# Shaping a nanobody against a sporulation protein A homolog

A proline in a surface loop, with an isoleucine and phenylalanines nearby and acidic residues alongside, marks the site this nanobody is modelled to cover. The target is a bacterial Stage 0 sporulation protein A homolog. Every structure and binding effect described here comes from computation rather than measurement.

Target sequence: MPKKKIMVIDDNKEFLEELQEMLNLTGYDTVVFSDGTSALKMVSKIKPDVILLDLKLGKKSGFHVASELKRFRKTANIPIIGMTGFYVEKEHAKRMNTVGVKTFLIKPFDSSEAIAKIKAVLKKKK

Starting nanobody: QVQLQESGGGSVQAGGSLTLSCAASGYTSSILIMGWFRQAPGKENEGVAAIRVSTGLTTYADSVKGRFTISRDNAKDTVYLRMNSLKPEDTAIYYCASHNEDGSIFGFYSYWGQGTQVTVSS

Here is the predicted structure of the unmutated complex.
């Protein structure tokens, strides 16, 4: 069986490297992007089974990335797990819900919490 | 419902140290993450440090990494922020906050303390 493919989008490169290593050790095929623009250009080619998306990507909002993914037939059905750290503004959380991002990981989290969320969204696929 | 009370703020010279405390009361078993935030005059509220209760995992803002340490006494429902090598730019009102199981549509941190002032003079 081919490995499930996870795409992680977060502007913290050290976090990306750590999370990629841990998910790969678990048996996933993990690709990482440090910006939303690069991820959006590649998502149709990569065809990930799950996207972990940081809600704050430098100056760009994760809202933009999520909204773009939901607009296109090829990517609209890929489950998105939001990641957040110190994001305290309530309007940003509400905006993510309006684009269909309803599952979240709140930093700090370990790999076991990330794996549990990934398994849960893969189970609900279709 | 959860109530949070900060203490330990004050004035120190640059290079000095302070330890802040945050006591949680009420339905504290619902707390998943305890965090420290700060707001300087005219600036946005910024996250400083957070600790996940179940695992003890921590995260820090880049501006405080290596200087500040968050810790928790599981028996006391109390979180500490040990601040070393303080700089004038650390001057702010520091707030304790919690993320809880029930979540909130008003943000990811539902309960907030009243704040404690930290002033670092040069």
């Amino acid at each position: 069986m081919p490995k499930k493919k996870i795409m992680v989008i977060d502007d913290n490169k050290e976090f990306l490297e750590e999370l990629q290593e841990m998910l790969n050790l678990t048996g996933y095929d993990t690709v990482v992007f440090s910006d939303g623009t690069s991820a959006l250009k590649m998502v149709s080619k990569i065809k990930p089974d799950v996207i972990l998306l940081d809600l704050k990507l430098g100056k760009k909002s994760g809202f933009h990335v999520a909204s773009e993914l939901k607009r296109f037939r090829k990517t609209a059905n890929i489950p998105i797990i939001g990641m957040t750290g110190f994001y305290v503004e309530k309007e940003h959380a509400k905006r993510m819900n309006t684009v269909g991002v309803k599952t979240f990981l709140i930093k700090p989290f370990d790999s076991s919490e990330a794996i549990a969320k990934i398994k849960a969204v893969l189970k609900k696929k279709k | 419902q959860v109530q949070l009370q900060e203490s330990g703020g004050g004035s120190v010279q640059a290079g000095g140290s302070l330890t802040l405390s945050c006591a949680a009361s009420g339905y504290t078993s619902s707390i998943l993450i305890m965090g420290w935030f700060r707001q300087a005059p005219g600036k946005e509220n910024e996250g400083v440090a957070a600790i996940r209760v179940s695992t003890g995992l921590t995260t820090y803002a880049d501006s405080v990494k290596g200087r500040f340490t968050i810790s928790r006494d599981n028996a006391k429902d109390t979180v500490y922020l040990r601040m070393n090598s303080l700089k004038p730019e650390d001057t702010a009102i520091y707030y304790c906050a919690s993320h809880n199981e029930d979540g909130s549509i008003f943000g990811f941190y539902s309960y907030w303390g009243q704040g404690t002032q930290v002033t670092v003079s040069s």

Numbering runs sequentially along each chain, not by an antibody scheme. Target residues are always identified as such; all others belong to the binder.

At the start, Arg52 in CDR2 hydrogen-bonds to the backbone of target Ile106 and Pro108 and forms a salt bridge with target Glu113. Ile33, Leu57 and Thr59 also meet that proline, while Phe108 in CDR3 covers a largely nonpolar patch. Each trial alters the parent sequence, meaning the best design so far.

## 1. Gly107Phe and Phe108Leu

Swapping in Gly107Phe and Phe108Leu is predicted to be beneficial, and both enter the parent sequence. In CDR3, the smaller Leu108 keeps target Thr84, Tyr87 and Ile106 but releases target Ala93 and Phe104. The binder shifts, bringing Ile105 onto target Ala93 and taking framework Phe37 and Trp112 off target Val88. Position 107 makes no lasting contact before or after. The loop may simply settle better, though neither swap can be credited alone.

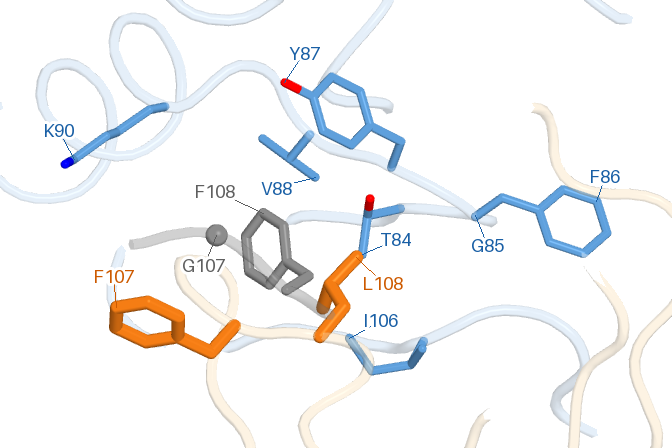
Phe108Leu and Gly107Phe, old side chains in gray and new in orange, with target residues including Thr84, Tyr87 and Ile106 in blue. Throughout, dashed lines are the polar contacts of just the one model drawn; the text goes by what most predictions agree on, which may be fewer bonds.

## 2. Leu57Tyr and Thr59Ser

For Leu57Tyr with Thr59Ser, the predicted effect is negative. In CDR2, Leu57 lies against target Pro108, Phe109 and Asp110, whereas tyrosine keeps only the aspartate. Ser59 still meets target Pro108, but Phe106 loses target Lys94. The bulky ring may fit this nonpolar stretch poorly.

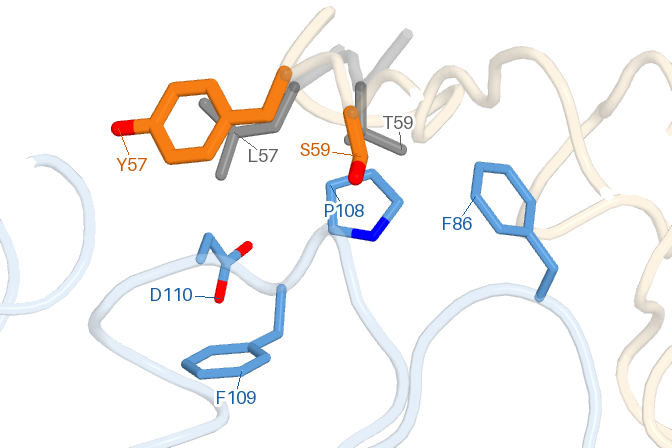
Leu57Tyr and Thr59Ser with target Phe86, Pro108, Phe109 and Asp110.

## 3. Leu57Ile and Leu108Asp

Leu57Ile and Leu108Asp together bring a large predicted loss. No reliable arrangement of the complex emerges, so the new contacts are unknown. Aspartate is the likelier cause, since burying a charge against target Tyr87 and Ile106 would strip away its water without supplying a countercharge.

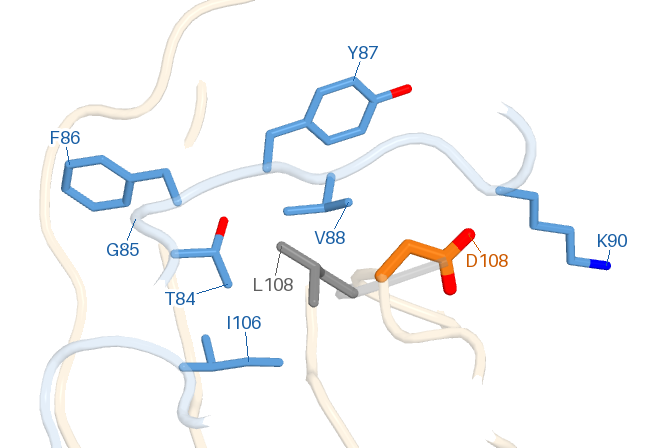
Leu108Asp with target Thr84, Tyr87 and Ile106.

## 4. Arg52Met and Leu57Ser

The CDR2 swaps Arg52Met and Leu57Ser are strongly disfavored by the calculation, which cannot place the binder with confidence. Methionine cannot reproduce arginine's hydrogen bonds to the target backbone, and serine offers little nonpolar surface to target Pro108 and Phe109. Either could matter.

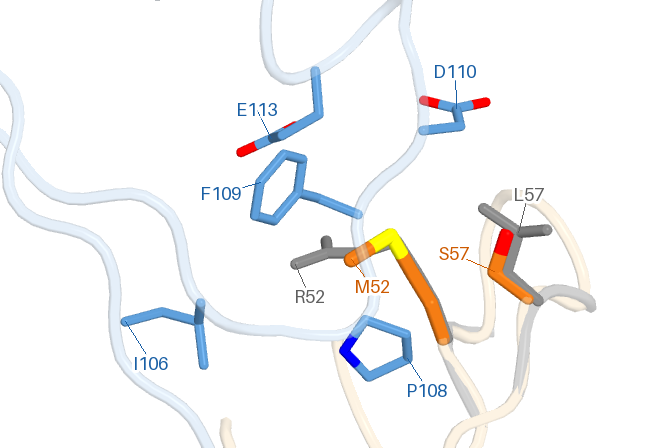
Arg52Met and Leu57Ser, laid onto the parent's pose, with target Ile106, Pro108 and Glu113.

## 5. Arg52Leu and Phe106Met

Combining Arg52Leu with Phe106Met is predicted to be deleterious. Leu52 rests on target Pro108, Phe109 and Asp110, but the backbone hydrogen bonds disappear. In CDR3, Phe106 lies along the target helix at Ala93, Lys94 and Asn97, while methionine reaches only target Lys90. The new packing apparently fails to repay these losses.

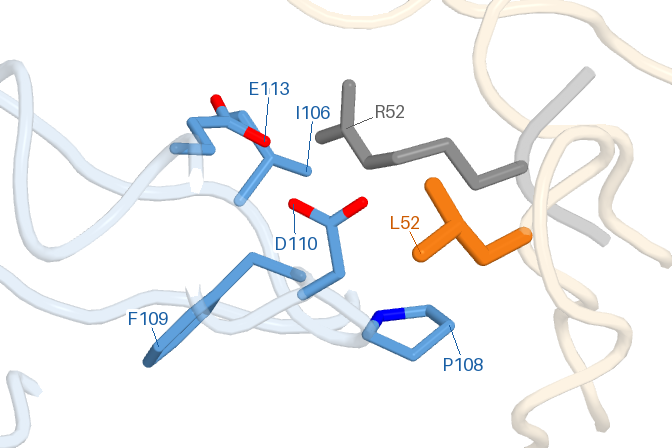
Arg52Leu with target Pro108, Phe109 and Asp110.

## 6. Arg52Trp and Tyr109Arg

With Arg52Trp and Tyr109Arg, the predicted effect is strongly negative, and the binder's position is uncertain. A rigid indole probably cannot mimic arginine's bonding to target Ile106 and Pro108. Tyr109 in CDR3 only grazes target Phe86, although a new charge there may also contribute.

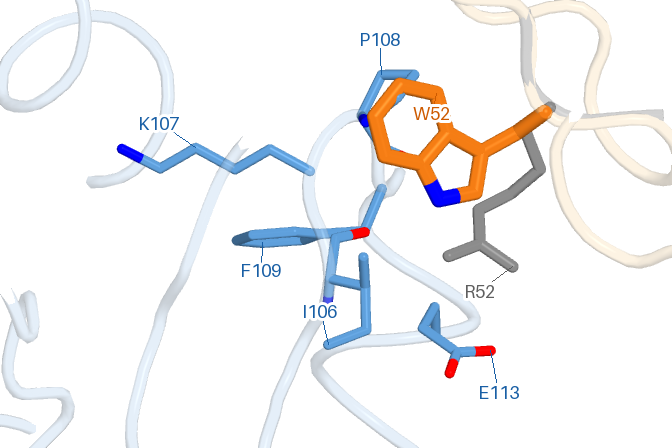
Arg52Trp, superimposed on the parent's pose, with target Ile106, Pro108 and Glu113.

## 7. Arg52Asp and Tyr109Phe

Arg52Asp plus Tyr109Phe is predicted to be highly deleterious, leaving no trustworthy model of the complex. Position 109 loses only a hydroxyl. Suspicion therefore falls on Asp52, which is short, cannot donate arginine's hydrogen bonds, and could repel target Glu113.

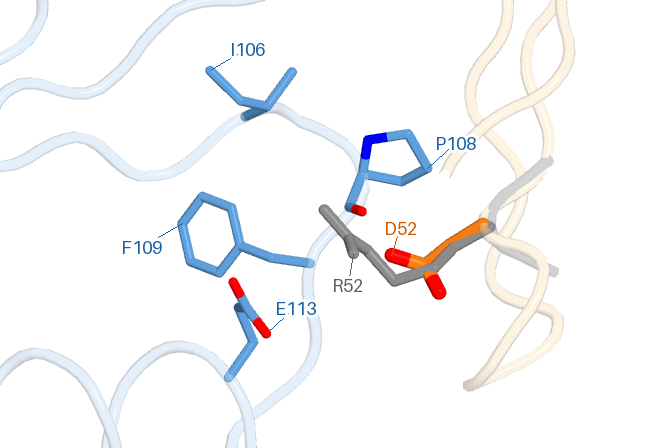
Arg52Asp, placed in the parent's pose, with target Ile106, Pro108 and Glu113.

## 8. Arg52His and Leu57Tyr

Arg52His and Leu57Tyr produce a large predicted loss. His52 lies along target Pro108 through Asp110 and hydrogen-bonds to target Glu113, but lacks the backbone bonds. Tyr57 retains only target Pro108. Engaging the glutamate seems insufficient, although the contacts do not explain the size of the drop.

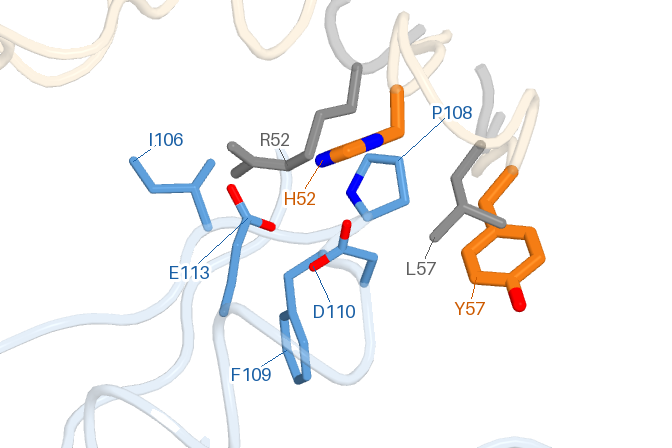
Arg52His and Leu57Tyr with target Pro108, Phe109, Asp110 and Glu113.

## 9. Ile33Phe and Ile105Lys

The pair Ile33Phe and Ile105Lys is heavily disfavored by the calculation, and no dependable binding geometry results. In the parent, Ile33 in CDR1 touches target Ile106 and Pro108, and Ile105 in CDR3 touches target Ala93 and Phe104. A ring may crowd the first spot, and a charge may suit the second poorly.

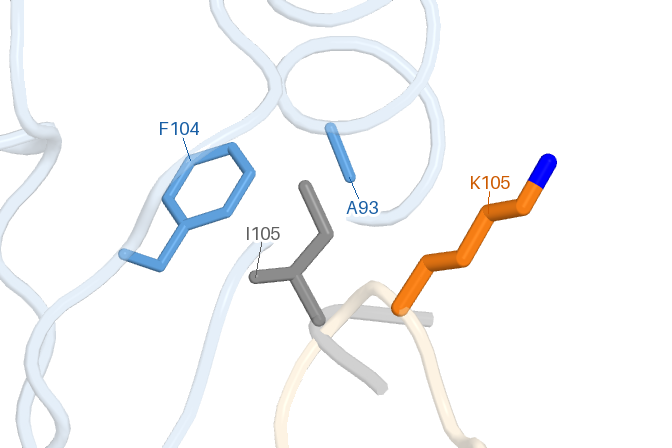
Ile105Lys, overlaid on the parent's pose, with target Ala93 and Phe104.

## 10. Thr55Ser and Leu57Val

Thr55Ser and Leu57Val yield a predicted gain, and both join the parent sequence. Ser55 settles against target Asp110, which threonine only brushes. Val57 gives up that aspartate but keeps target Pro108 and Phe109. CDR2 may now be better matched, with a hydroxyl beside the acid and a compact hydrocarbon on the rings.

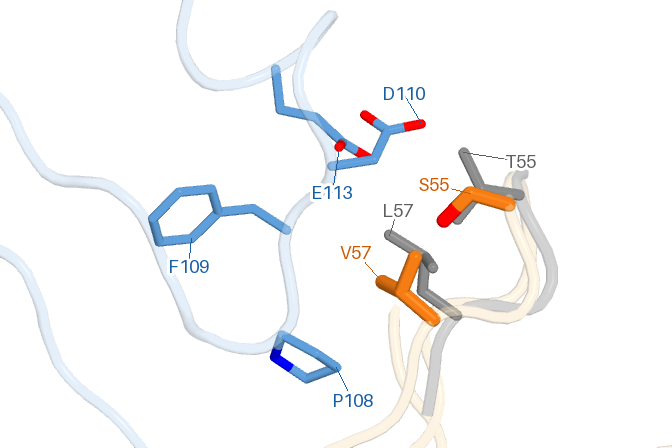
Leu57Val and Thr55Ser with target Pro108, Phe109 and Asp110.

## 11. Ile105Thr and Phe106Gly

Ile105Thr with Phe106Gly is predicted to be deleterious. Ile105 contacts target Thr84, Ala93 and Phe104, whereas threonine holds nothing steadily. Glycine merely skims the helix that Phe106 covers. Both swaps remove nonpolar surface from CDR3, a plausible reason for the loss.

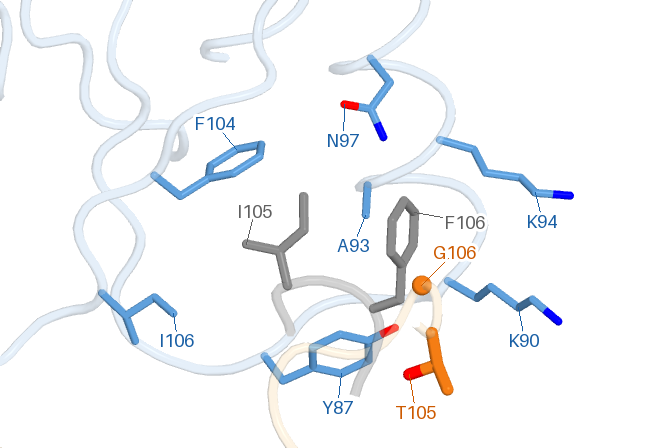
Phe106Gly and Ile105Thr with target Ala93, Lys94, Asn97 and Phe104.

## 12. Ser55Asn and Thr58Ile

For Ser55Asn and Thr58Ile, the predicted effect is sharply negative, and the complex cannot be modelled reliably. In the parent, Ser55 meets target Asp110 and Thr58 hardly reaches target Pro108. These modest contacts do not explain the result; the larger side chains might disturb CDR2.

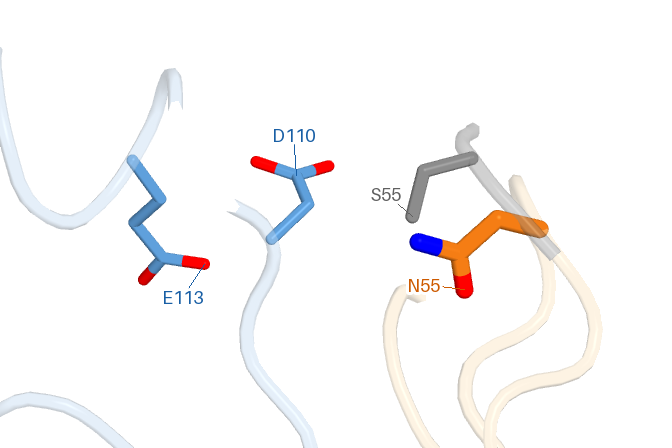
Ser55Asn with target Asp110 and Glu113.

## 13. Val57Ile and Ile105Thr

Val57Ile alongside Ile105Thr gives a large predicted loss. Ile57 keeps target Pro108 but trades target Phe109 for Asp110, while Arg52 gains packing against target Pro108 and Phe109. Thr105 again has no stable partner, which probably contributes. Why this fares worse than trial 11 is unclear from the contacts.

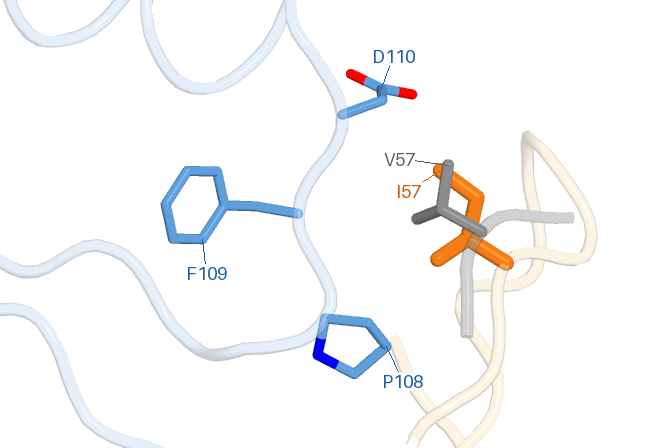
Val57Ile with target Pro108, Phe109 and Asp110.

## 14. Val57Leu and Phe106Gly

Val57Leu and Phe106Gly are disfavored by the calculation. Leu57 likewise exchanges target Phe109 for Asp110, and Gly106 leaves the helix. The binder moves: Phe37 and Trp112 regain target Val88, Ser55 loses target Asp110, and Thr59 loses target Phe86. The ring at 106 may help hold the binder's orientation.

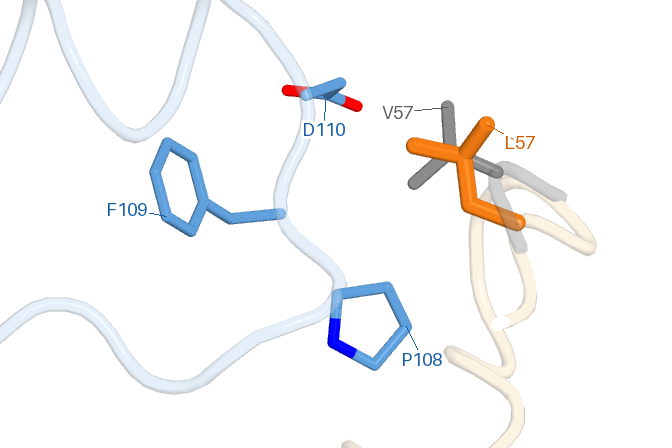
Val57Leu with target Pro108, Phe109 and Asp110.

## 15. Phe106Glu and Leu108Asp

Introducing Phe106Glu and Leu108Asp is predicted to be severely deleterious. Glu106 abandons the helix, and Asp108 moves from target Thr84 and Ile106 to target Val88. As the binder repositions, Ala50 loses target Phe86, Arg52 loses its packing against target Glu113, and Ile105 loses target Phe104. Carboxylates appear ill suited here, despite nearby target lysines.

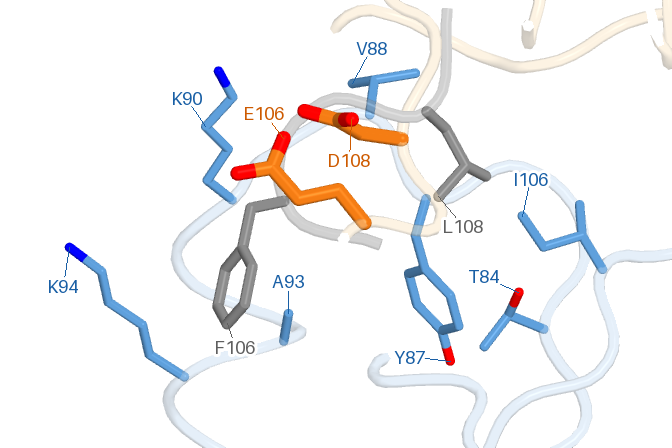
Leu108Asp and Phe106Glu with target Thr84, Val88, Ala93, Lys94 and Ile106.

## The final design and what the target wants

The best design is that of trial 10, carrying Thr55Ser, Leu57Val, Gly107Phe and Phe108Leu. It is predicted to be far better than the start, with moderate confidence in the modelled interface.

Final sequence: QVQLQESGGGSVQAGGSLTLSCAASGYTSSILIMGWFRQAPGKENEGVAAIRVSSGVTTYADSVKGRFTISRDNAKDTVYLRMNSLKPEDTAIYYCASHNEDGSIFFLYSYWGQGTQVTVSS

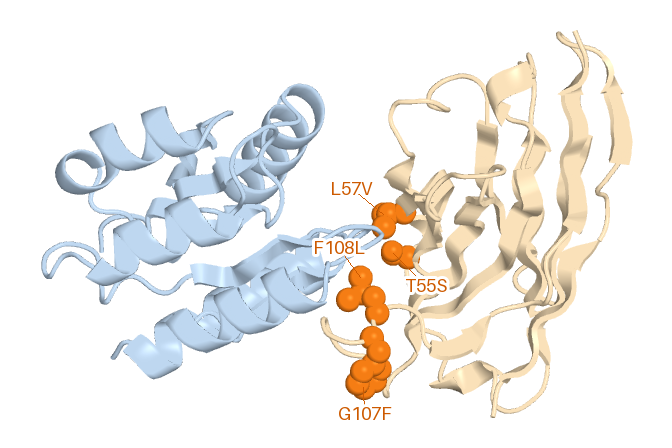
The final complex, with the target in pale blue, the binder in pale orange and side chains that differ from the start as orange spheres.

In CDR2, the predictions favor arginine at 52, bonding to the backbone of target Ile106 and Pro108 and pairing with target Glu113. Beside it, they favor a small polar residue at 55 and a compact nonpolar one at 57.

In CDR3, they favor hydrophobic side chains: Ile105 against target Ala93 and Phe104, Phe106 along the helix, and Leu108 on target Thr84 and Ile106. Ile33 and His99 also cover target Ile106, while Phe37, Ala50, Thr59 and Tyr109 surround target Phe86.

The predictions argue against replacing Arg52, putting tyrosine at 57, shrinking 105 or 106, and adding charge at 105, 106 or 108. Because every trial pairs its swaps, each single-position preference remains an inference.